Client: How does a small protein grip a site made of strand backbone, aromatic rings and acidic side chains? The target is a DUF3737 family protein from Lactobacillus.

Target sequence: MWYDDNVKVENTTFETMSRSGIWYTKNILIKNSALQAPKLFRRASHIKLDNVHFVDAEETMWTCNDIKITNSQINGDHFGKDSKNIYLDHVSVVGNYVFYGAENIEVHHSTFVSKDAF

Starting minibinder: DLFQISGNVSFIIRRGRKFSKEELEEIKRRLRKSRSPSKGLLGMSKEELREFMRRRGIKQLIMVDENGNVIVL

Modelled complex:
């Protein structure tokens, strides 16, 4: 095991945090949850999200790598900046500047309402 | 520059290096399994898509057209 950071969350609501989000964290699995805090993911990797609602995705998922998001909803500006190896399936994305500067984005069965995406 | 898709679409955007031949063939297989064809080419003509790619620094765009064909731009 190269890393001892492992995050598994189910049936949870992440509220606005006053300290730190999920930063510099690896091997993240979140299911059936609402993520209400902005700036929640930065420099994280090996991220799997299923049935997740990003209620406020502002400046979230920055400089992350190996991201799989399924059956989810993303609402907020500047989601996914400079991230790599992104897979979306059955995802709704609403917000400006999403995935700005990102590399290797694969999208299936998804919708986007976004200004200046990618 | 409004990027708006109403409906289920399947596509791949590559900004860094181009996909290798093997990678591209696997991607084409995955995209061919998609049964929700895009509305046109993301609501744009091929010419509009190429201009969009140039403006955003996109090296490859792979997508499924309205007839279910895989298009590589």
């Amino acid at each position: 095991m190269w890393y001892d950071d492992n995050v598994k969350v189910e049936n949870t609501t992440f509220e606005t945090m006053s300290r730190s989000g999920i930063w510099y964290t690896k091997n993240i699995l979140i299911k059936n949850s609402a993520l209400q805090a902005p700036k929640l993911f930065r420099r994280a990797s090996h991220i799997k999200l299923d049935n997740v609602h990003f209620v406020d995705a502002e400046e979230t998922m920055w400089t992350c790598n190996d991201i799989k998001i399924t059956n989810s909803q993303i609402n907020g500006d500047h989601f996914g900046k400079d991230s790599k190896n992104i897979y979306l399936d059955h995802v709704s994305v609403v917000g400006n500047y999403v995935f700005y500067g990102a590399e290797n984005i694969e999208v299936h069965h998804s919708t986007f309402v976004s200004k200046d995406a990618f | 520059d409004l990027f708006q898709i109403s409906g289920n679409v399947s596509f791949i955007i590559r900004r860094g290096r181009k996909f290798s031949k093997e990678e591209l063939e696997e991607i084409k297989r995955r995209l061919r399994k998609s049964r929700s064809p895009s509305k046109g080419l993301l609501g744009m003509s091929k010419e509009e898509l190429r201009e969009f790619m140039r403006r955003r620094g996109i090296k490859q765009l792979i997508m499924v057209d309205e007839n279910g064909n895989v298009i590589v731009l």

Consultant: It has to satisfy backbone hydrogen bonds, cover oily surfaces and accommodate charge together. Every structure and outcome here is computed, not measured. At the start, the binder's first strand pairs with target Phe112 and Ser114, and its second with target Ile105 and Val107. Binder Phe3 and Phe11 rest against target Phe112 and Phe118, while binder Arg30 forms a salt bridge with target Glu106. All substitutions are in the binder, and each round builds on the best design so far.

Client: Explain what Ile13 to Gln, Arg15 to Tyr, Phe19 to Pro and Arg35 to Met do to binding.

Consultant: They impair predicted binding and are dropped. Ile13 normally leans on target Phe118, and Arg15 hydrogen-bonds to the backbone of target Ala102 and Phe118. Losing that hydrophobic contact and those hydrogen bonds could hurt, but the variant has no reliable placement, and no single substitution can be blamed.

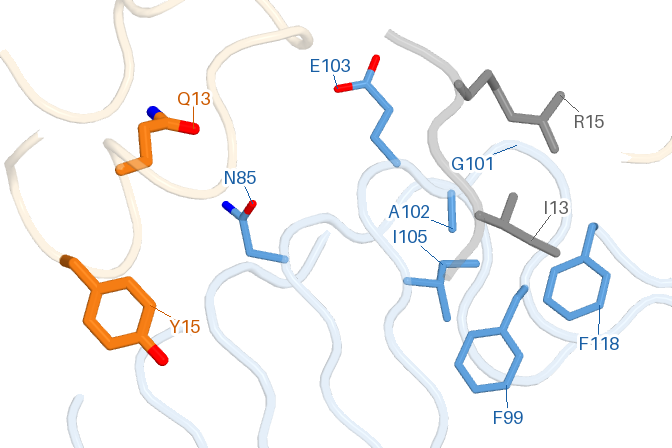
Arg15 to Tyr and Ile13 to Gln are overlaid on the earlier pose, old side chains gray and new ones orange, with target residues including Ala102 and Phe118 in blue. Throughout, dashed lines are the polar contacts of just the one model drawn; a bond that most other predictions lack is treated as absent in the text.

Client: Is binding lower or higher after Ile12 to Arg, Arg14 to Leu, Arg30 to His and Leu31 to Asn?

Consultant: Lower, by prediction, so the starting design stays. In it, Ile12 and Arg30 both meet target Glu106, and Arg14 hydrogen-bonds to target Asn104. Histidine is a poor substitute in a salt bridge, and leucine's side chain cannot hydrogen-bond, though the new geometry is too uncertain to confirm either explanation.

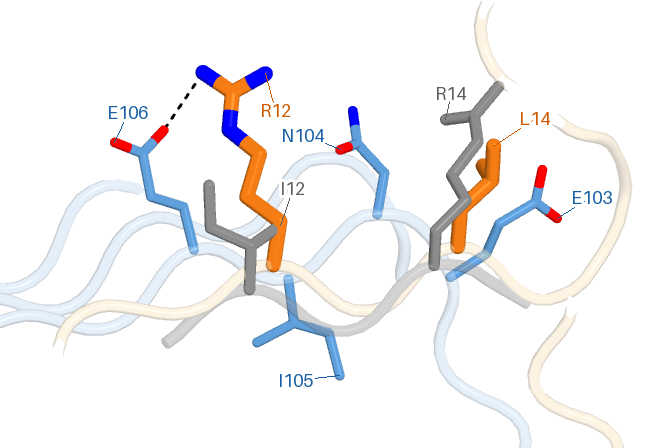
Ile12 to Arg and Arg14 to Leu appear beside target Asn104 and Glu106.

Client: In the model, do Gln4 to Tyr, Val9 to Asp, Phe11 to Trp and Ile12 to Arg tighten or loosen the complex?

Consultant: They loosen the modelled complex and are set aside. Phe11, on the second strand, nestles among target Val107, Phe112 and Phe118. Tryptophan may be too bulky there, but it arrives with other substitutions, and no dependable structure emerges.

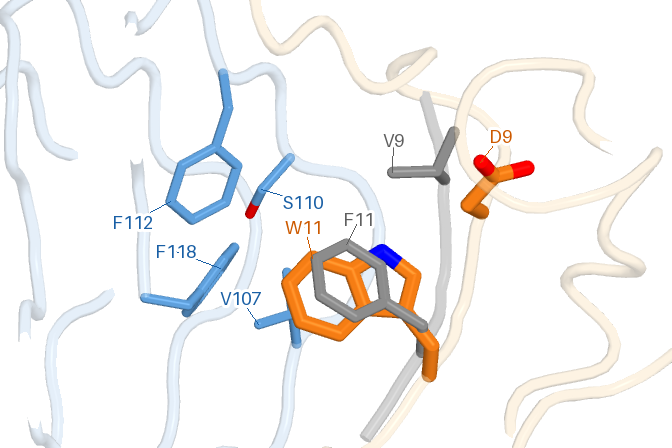
Phe11 to Trp and Val9 to Asp are shown with target Val107, Ser110, Phe112 and Phe118.

Client: What does Val64 to Lys do to binding?

Consultant: It leaves predicted binding about the same and is not adopted. Neither side chain at this third-strand position steadily touches the target. Elsewhere, binder Gln4 gains contact with target Val113, while binder Arg14 lets go of target Asn104.

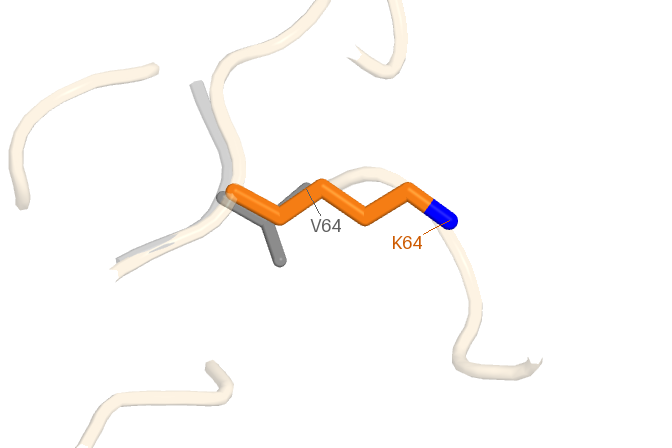
Val64 to Lys is shown with no target residue near enough to draw.

Client: Is binding lower or higher after Ser10 to Asn and Phe19 to Tyr?

Consultant: Neither; the prediction is essentially the same, and the starting design remains. Both original residues only graze the target. Asn10 adds a hydrogen bond to the backbone of target His109, and Tyr19 adds one to target Asn104. Such bonds may merely repay the cost of displacing water.

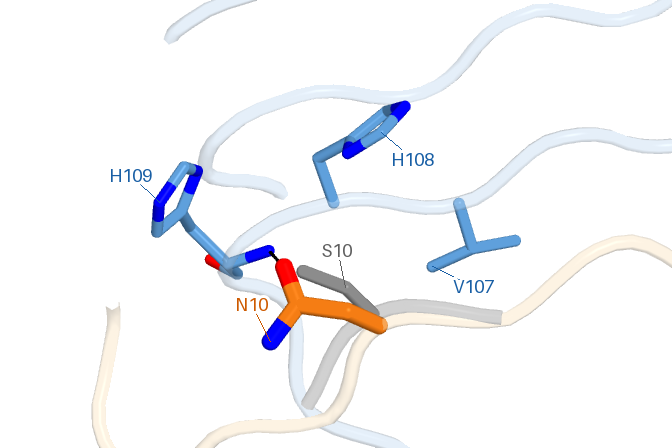
Ser10 to Asn appears beside target Val107, His108 and His109.

Client: Do Asp1 to Trp, Phe3 to Asn, Arg14 to Asn and Arg30 to Met tighten or loosen the complex?

Consultant: They loosen it in the model and are discarded. Replacing Asp1 removes a like charge near target Asp116, but the set also sacrifices Phe3's ring against target Phe112 and Phe118, and Arg30's salt bridge. Those losses plausibly dominate, although how this variant sits is unresolved.

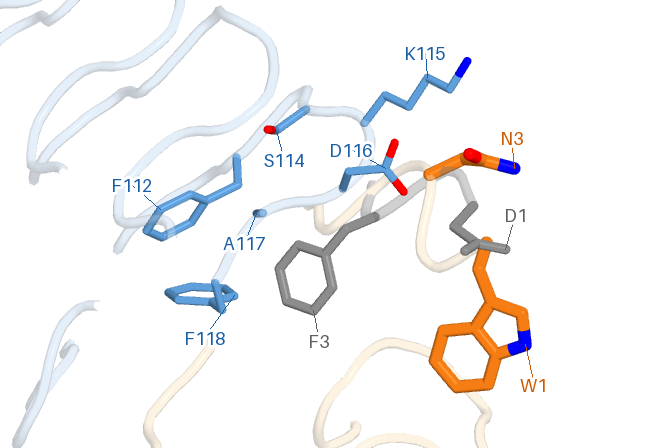
Phe3 to Asn and Asp1 to Trp are shown with target Phe112, Asp116 and Phe118.

Client: Explain what Leu41 to Tyr does to binding.

Consultant: It greatly enhances predicted binding and is carried forward. Neither residue in this loop keeps contact with the target, so direct contacts don't explain the gain. Binder Arg56 acquires a hydrogen bond to the backbone of target Asp116, while binder Val9 and Arg14 lose bonds to target Ser110 and Asn104. Tyrosine may act indirectly, by adjusting the binder's shape.

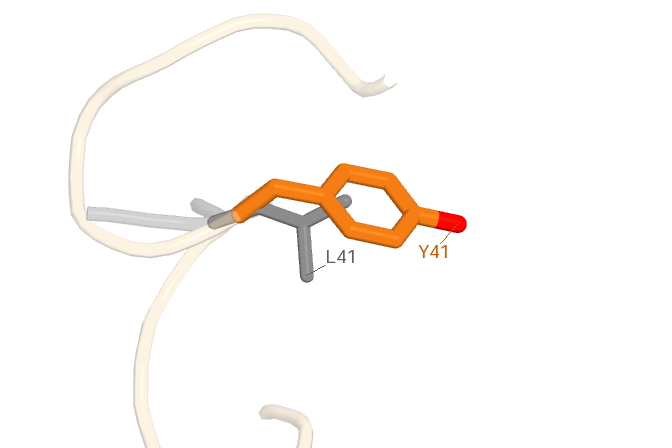
Leu41 to Tyr is shown with no target residue within drawing range.

Client: Is binding lower or higher after Arg15 to Val?

Consultant: Much lower, the model predicts, so arginine stays. From its loop, Arg15 lies against target Gly101 and hydrogen-bonds to the backbone of target Ala102 and Phe118. Valine only brushes the site, and binder Phe11 also loses contact with target Phe118. Length and hydrogen-bond donors appear to matter here.

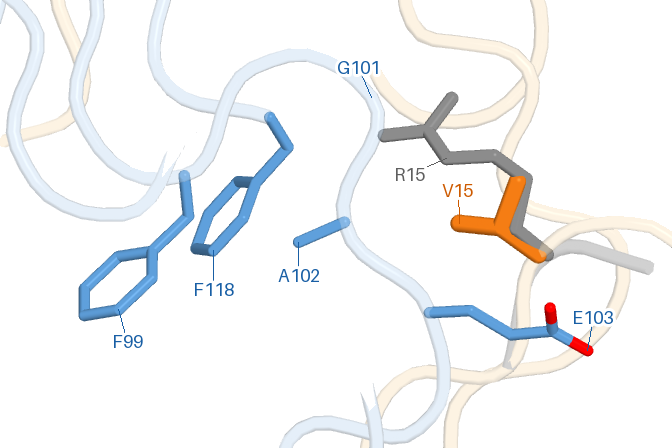
Arg15 to Val appears with target Gly101, Ala102, Glu103 and Phe118.

Client: Do Gln4 to Ile, Ile27 to Val, Val64 to Lys and Asn69 to Glu tighten or loosen the complex?

Consultant: They tighten the modelled complex, and all join the best design so far. Only position 4 reaches the target, faintly both before and after. Elsewhere, binder Leu2 settles against target Lys115, and binder Val9 and Ser10 gain bonds to the backbone of target Ser110 and His109. Isoleucine's preference for strands might help, but its share cannot be separated.

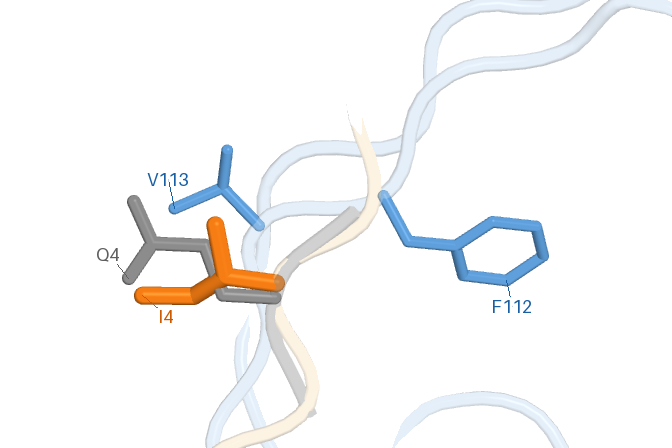
Gln4 to Ile is shown beside target Phe112 and Val113.

Client: What do Leu2 to Glu, Ile4 to Met, Ile5 to Val and Ser10 to Asn do to binding?

Consultant: They impair computed binding and are not kept. Met4 gains contact with target Val113, and Val5 preserves the strand pairing. However, Glu2 gives up leucine's contact with target Lys115 without forming a salt bridge. Asn10 still bonds to target His108 but loses the backbone of His109. Either loss could contribute.

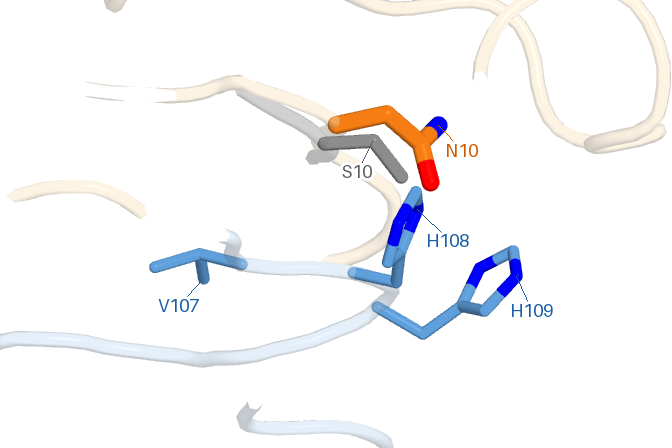
Ser10 to Asn is drawn with target Val107, His108 and His109.

Client: Is binding lower or higher after Arg56 to Leu?

Consultant: Far lower in the prediction, so it is rejected. Arg56 reaches from the second helix to lie against target Asp116 and Phe118 and hydrogen-bond to the backbone of Asp116 and Ala117. Leucine's side chain cannot make those bonds, which may be why the model finds no convincing placement.

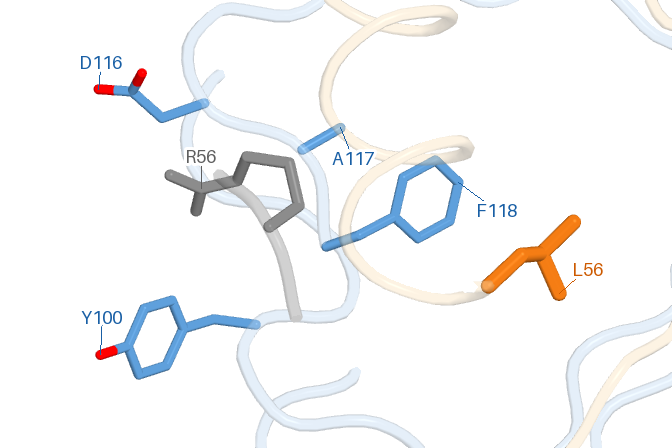
Arg56 to Leu is overlaid on the earlier pose beside target Tyr100, Asp116, Ala117 and Phe118.

Client: Do Asn8 to Pro, Val9 to Asn, Ser10 to Gly and Arg56 to Lys tighten or loosen the complex?

Consultant: They loosen the modelled complex sharply and are dropped. Pro8 still touches target His109, but Asn9 loses backbone pairing with target His109 and Ser110, and Gly10 forfeits serine's hydrogen bonds. Lys56 retains the charge and the contact with target Phe118, without arginine's bonds to the backbone. The damage could come from either region or both.

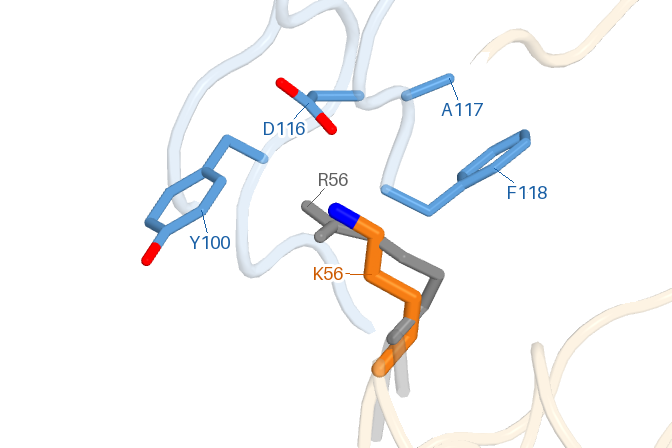
Arg56 to Lys appears with target Tyr100, Asp116, Ala117 and Phe118.

Client: Explain what Arg56 to Met does to binding.

Consultant: It severely impairs predicted binding, so Arg56 remains. Methionine fits against target Tyr100 and Phe118, yet the hydrogen bonds to target Asp116 and Ala117 disappear. Hydrophobic contact alone seems unable to replace them.

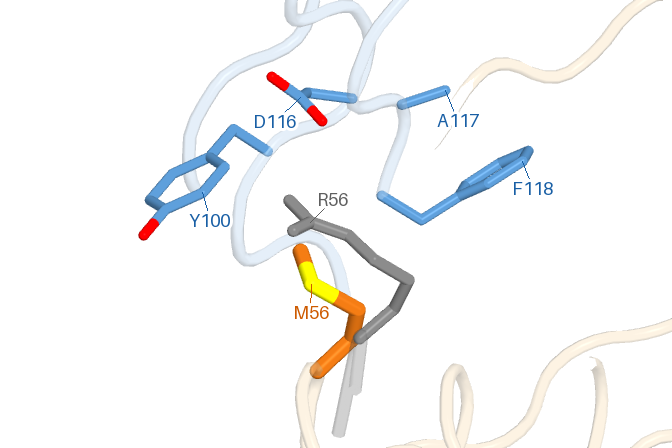
Arg56 to Met is shown among target Tyr100, Asp116, Ala117 and Phe118.

Client: Is binding lower or higher after Ser10 to Leu?

Consultant: It is expected to be far lower, and serine stays. Ser10, on the second strand, hydrogen-bonds to target His108 and the backbone of His109. The leucine variant cannot be placed with any certainty. Since asparagine is tolerated alongside Tyr19 in an earlier round, this spot probably prefers a compact polar residue.

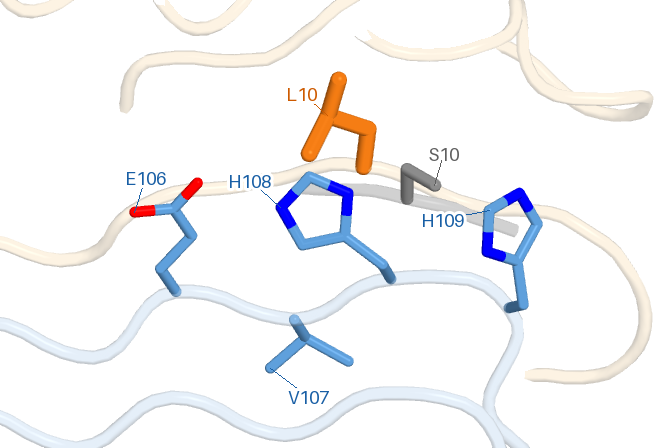
Ser10 to Leu appears beside target Glu106, Val107, His108 and His109.

Client: Do Phe3 to Ile, Arg14 to Lys, Arg17 to Leu and Arg56 to Asn tighten or loosen the complex?

Consultant: They loosen it greatly in the model, and none is kept. They replace Phe3's aromatic ring, the arginine that bridges to target Glu103 from position 14, and the arginine that reaches the target backbone from position 56. With no trustworthy new structure, the cost cannot be apportioned.

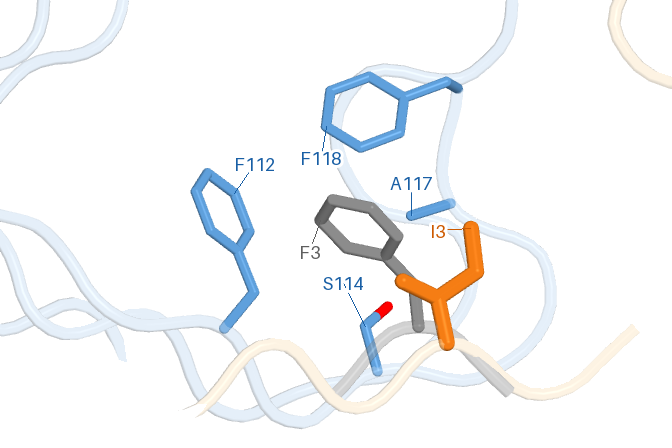
Phe3 to Ile is shown with target Phe112, Ser114, Ala117 and Phe118.

Client: What does Arg56 to Asn do to binding by itself?

Consultant: It strongly impairs predicted binding and is discarded. Asparagine can donate hydrogen bonds but seems too short, only skimming target Ala117 and Phe118. Binder Arg14 and Arg15 also lose their salt bridge and hydrogen bond, respectively, to target Glu103. Polarity without reach appears insufficient.

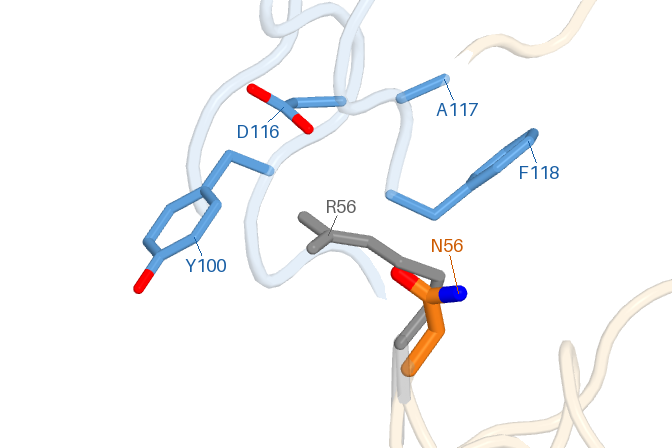
Arg56 to Asn is drawn beside target Tyr100, Asp116, Ala117 and Phe118.

Client: Is binding lower or higher after Gly43 to Asn and Met63 to Leu?

Consultant: Higher, by prediction, and both are kept. Neither position, in a loop and the third strand respectively, steadily touches the target before or after. Binder Ser6 gains contact with target Thr111, and binder Ile13 and Ser34 gain hydrogen bonds to target Asn104 and His109. Meanwhile, binder Leu2, Phe3 and Asn8 lose some packing. The benefit looks indirect, and neither substitution alone can take credit.

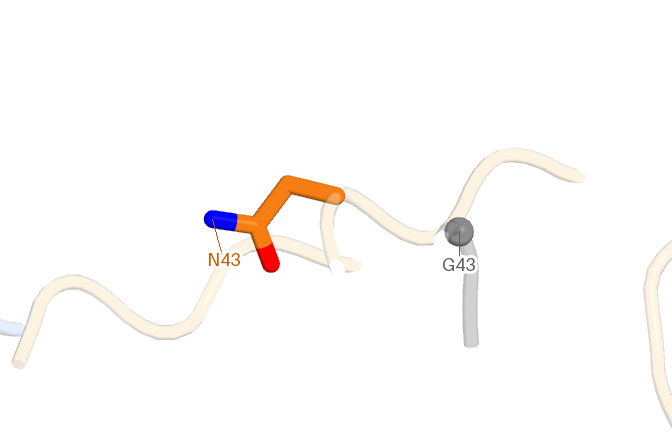
Gly43 to Asn is shown with no target residue close enough to include.

Client: Which design comes out best overall?

Consultant: This one, which is predicted to bind far better than the start. It carries Gln4 to Ile, Ile27 to Val, Leu41 to Tyr, Gly43 to Asn, Met63 to Leu, Val64 to Lys and Asn69 to Glu.

Final sequence: DLFIISGNVSFIIRRGRKFSKEELEEVKRRLRKSRSPSKGYLNMSKEELREFMRRRGIKQLILKDENGEVIVL

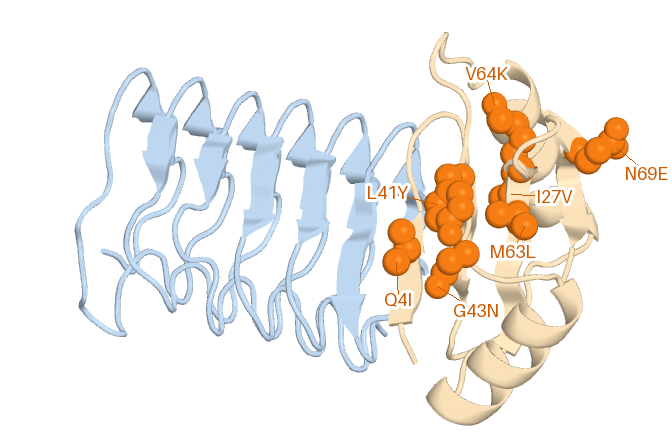
The final complex shows the target in pale blue and the binder in pale orange, with side chains that differ from the start as orange spheres.

Client: So what does this target want from a binder?

Consultant: The predictions favor strands that pair with its backbone through binder positions 3, 5, 11 and 13, with phenylalanines and isoleucines there covering target Val107, Phe112 and Phe118. Binder Arg14 and Arg30 complement target Glu103 and Glu106, though all these positions change only in groups, so their individual value is less certain.

The clearest preferences are for arginine at binder positions 15 and 56, reaching the backbone of the target's loops, and a small polar residue at position 10, beside the target's histidines. The predictions also favor Tyr41, and every gain comes from substitutions with little or no direct contact. They argue for refining the supporting fold while avoiding shorter or nonpolar replacements for those arginines and a bulky hydrophobic residue at position 10.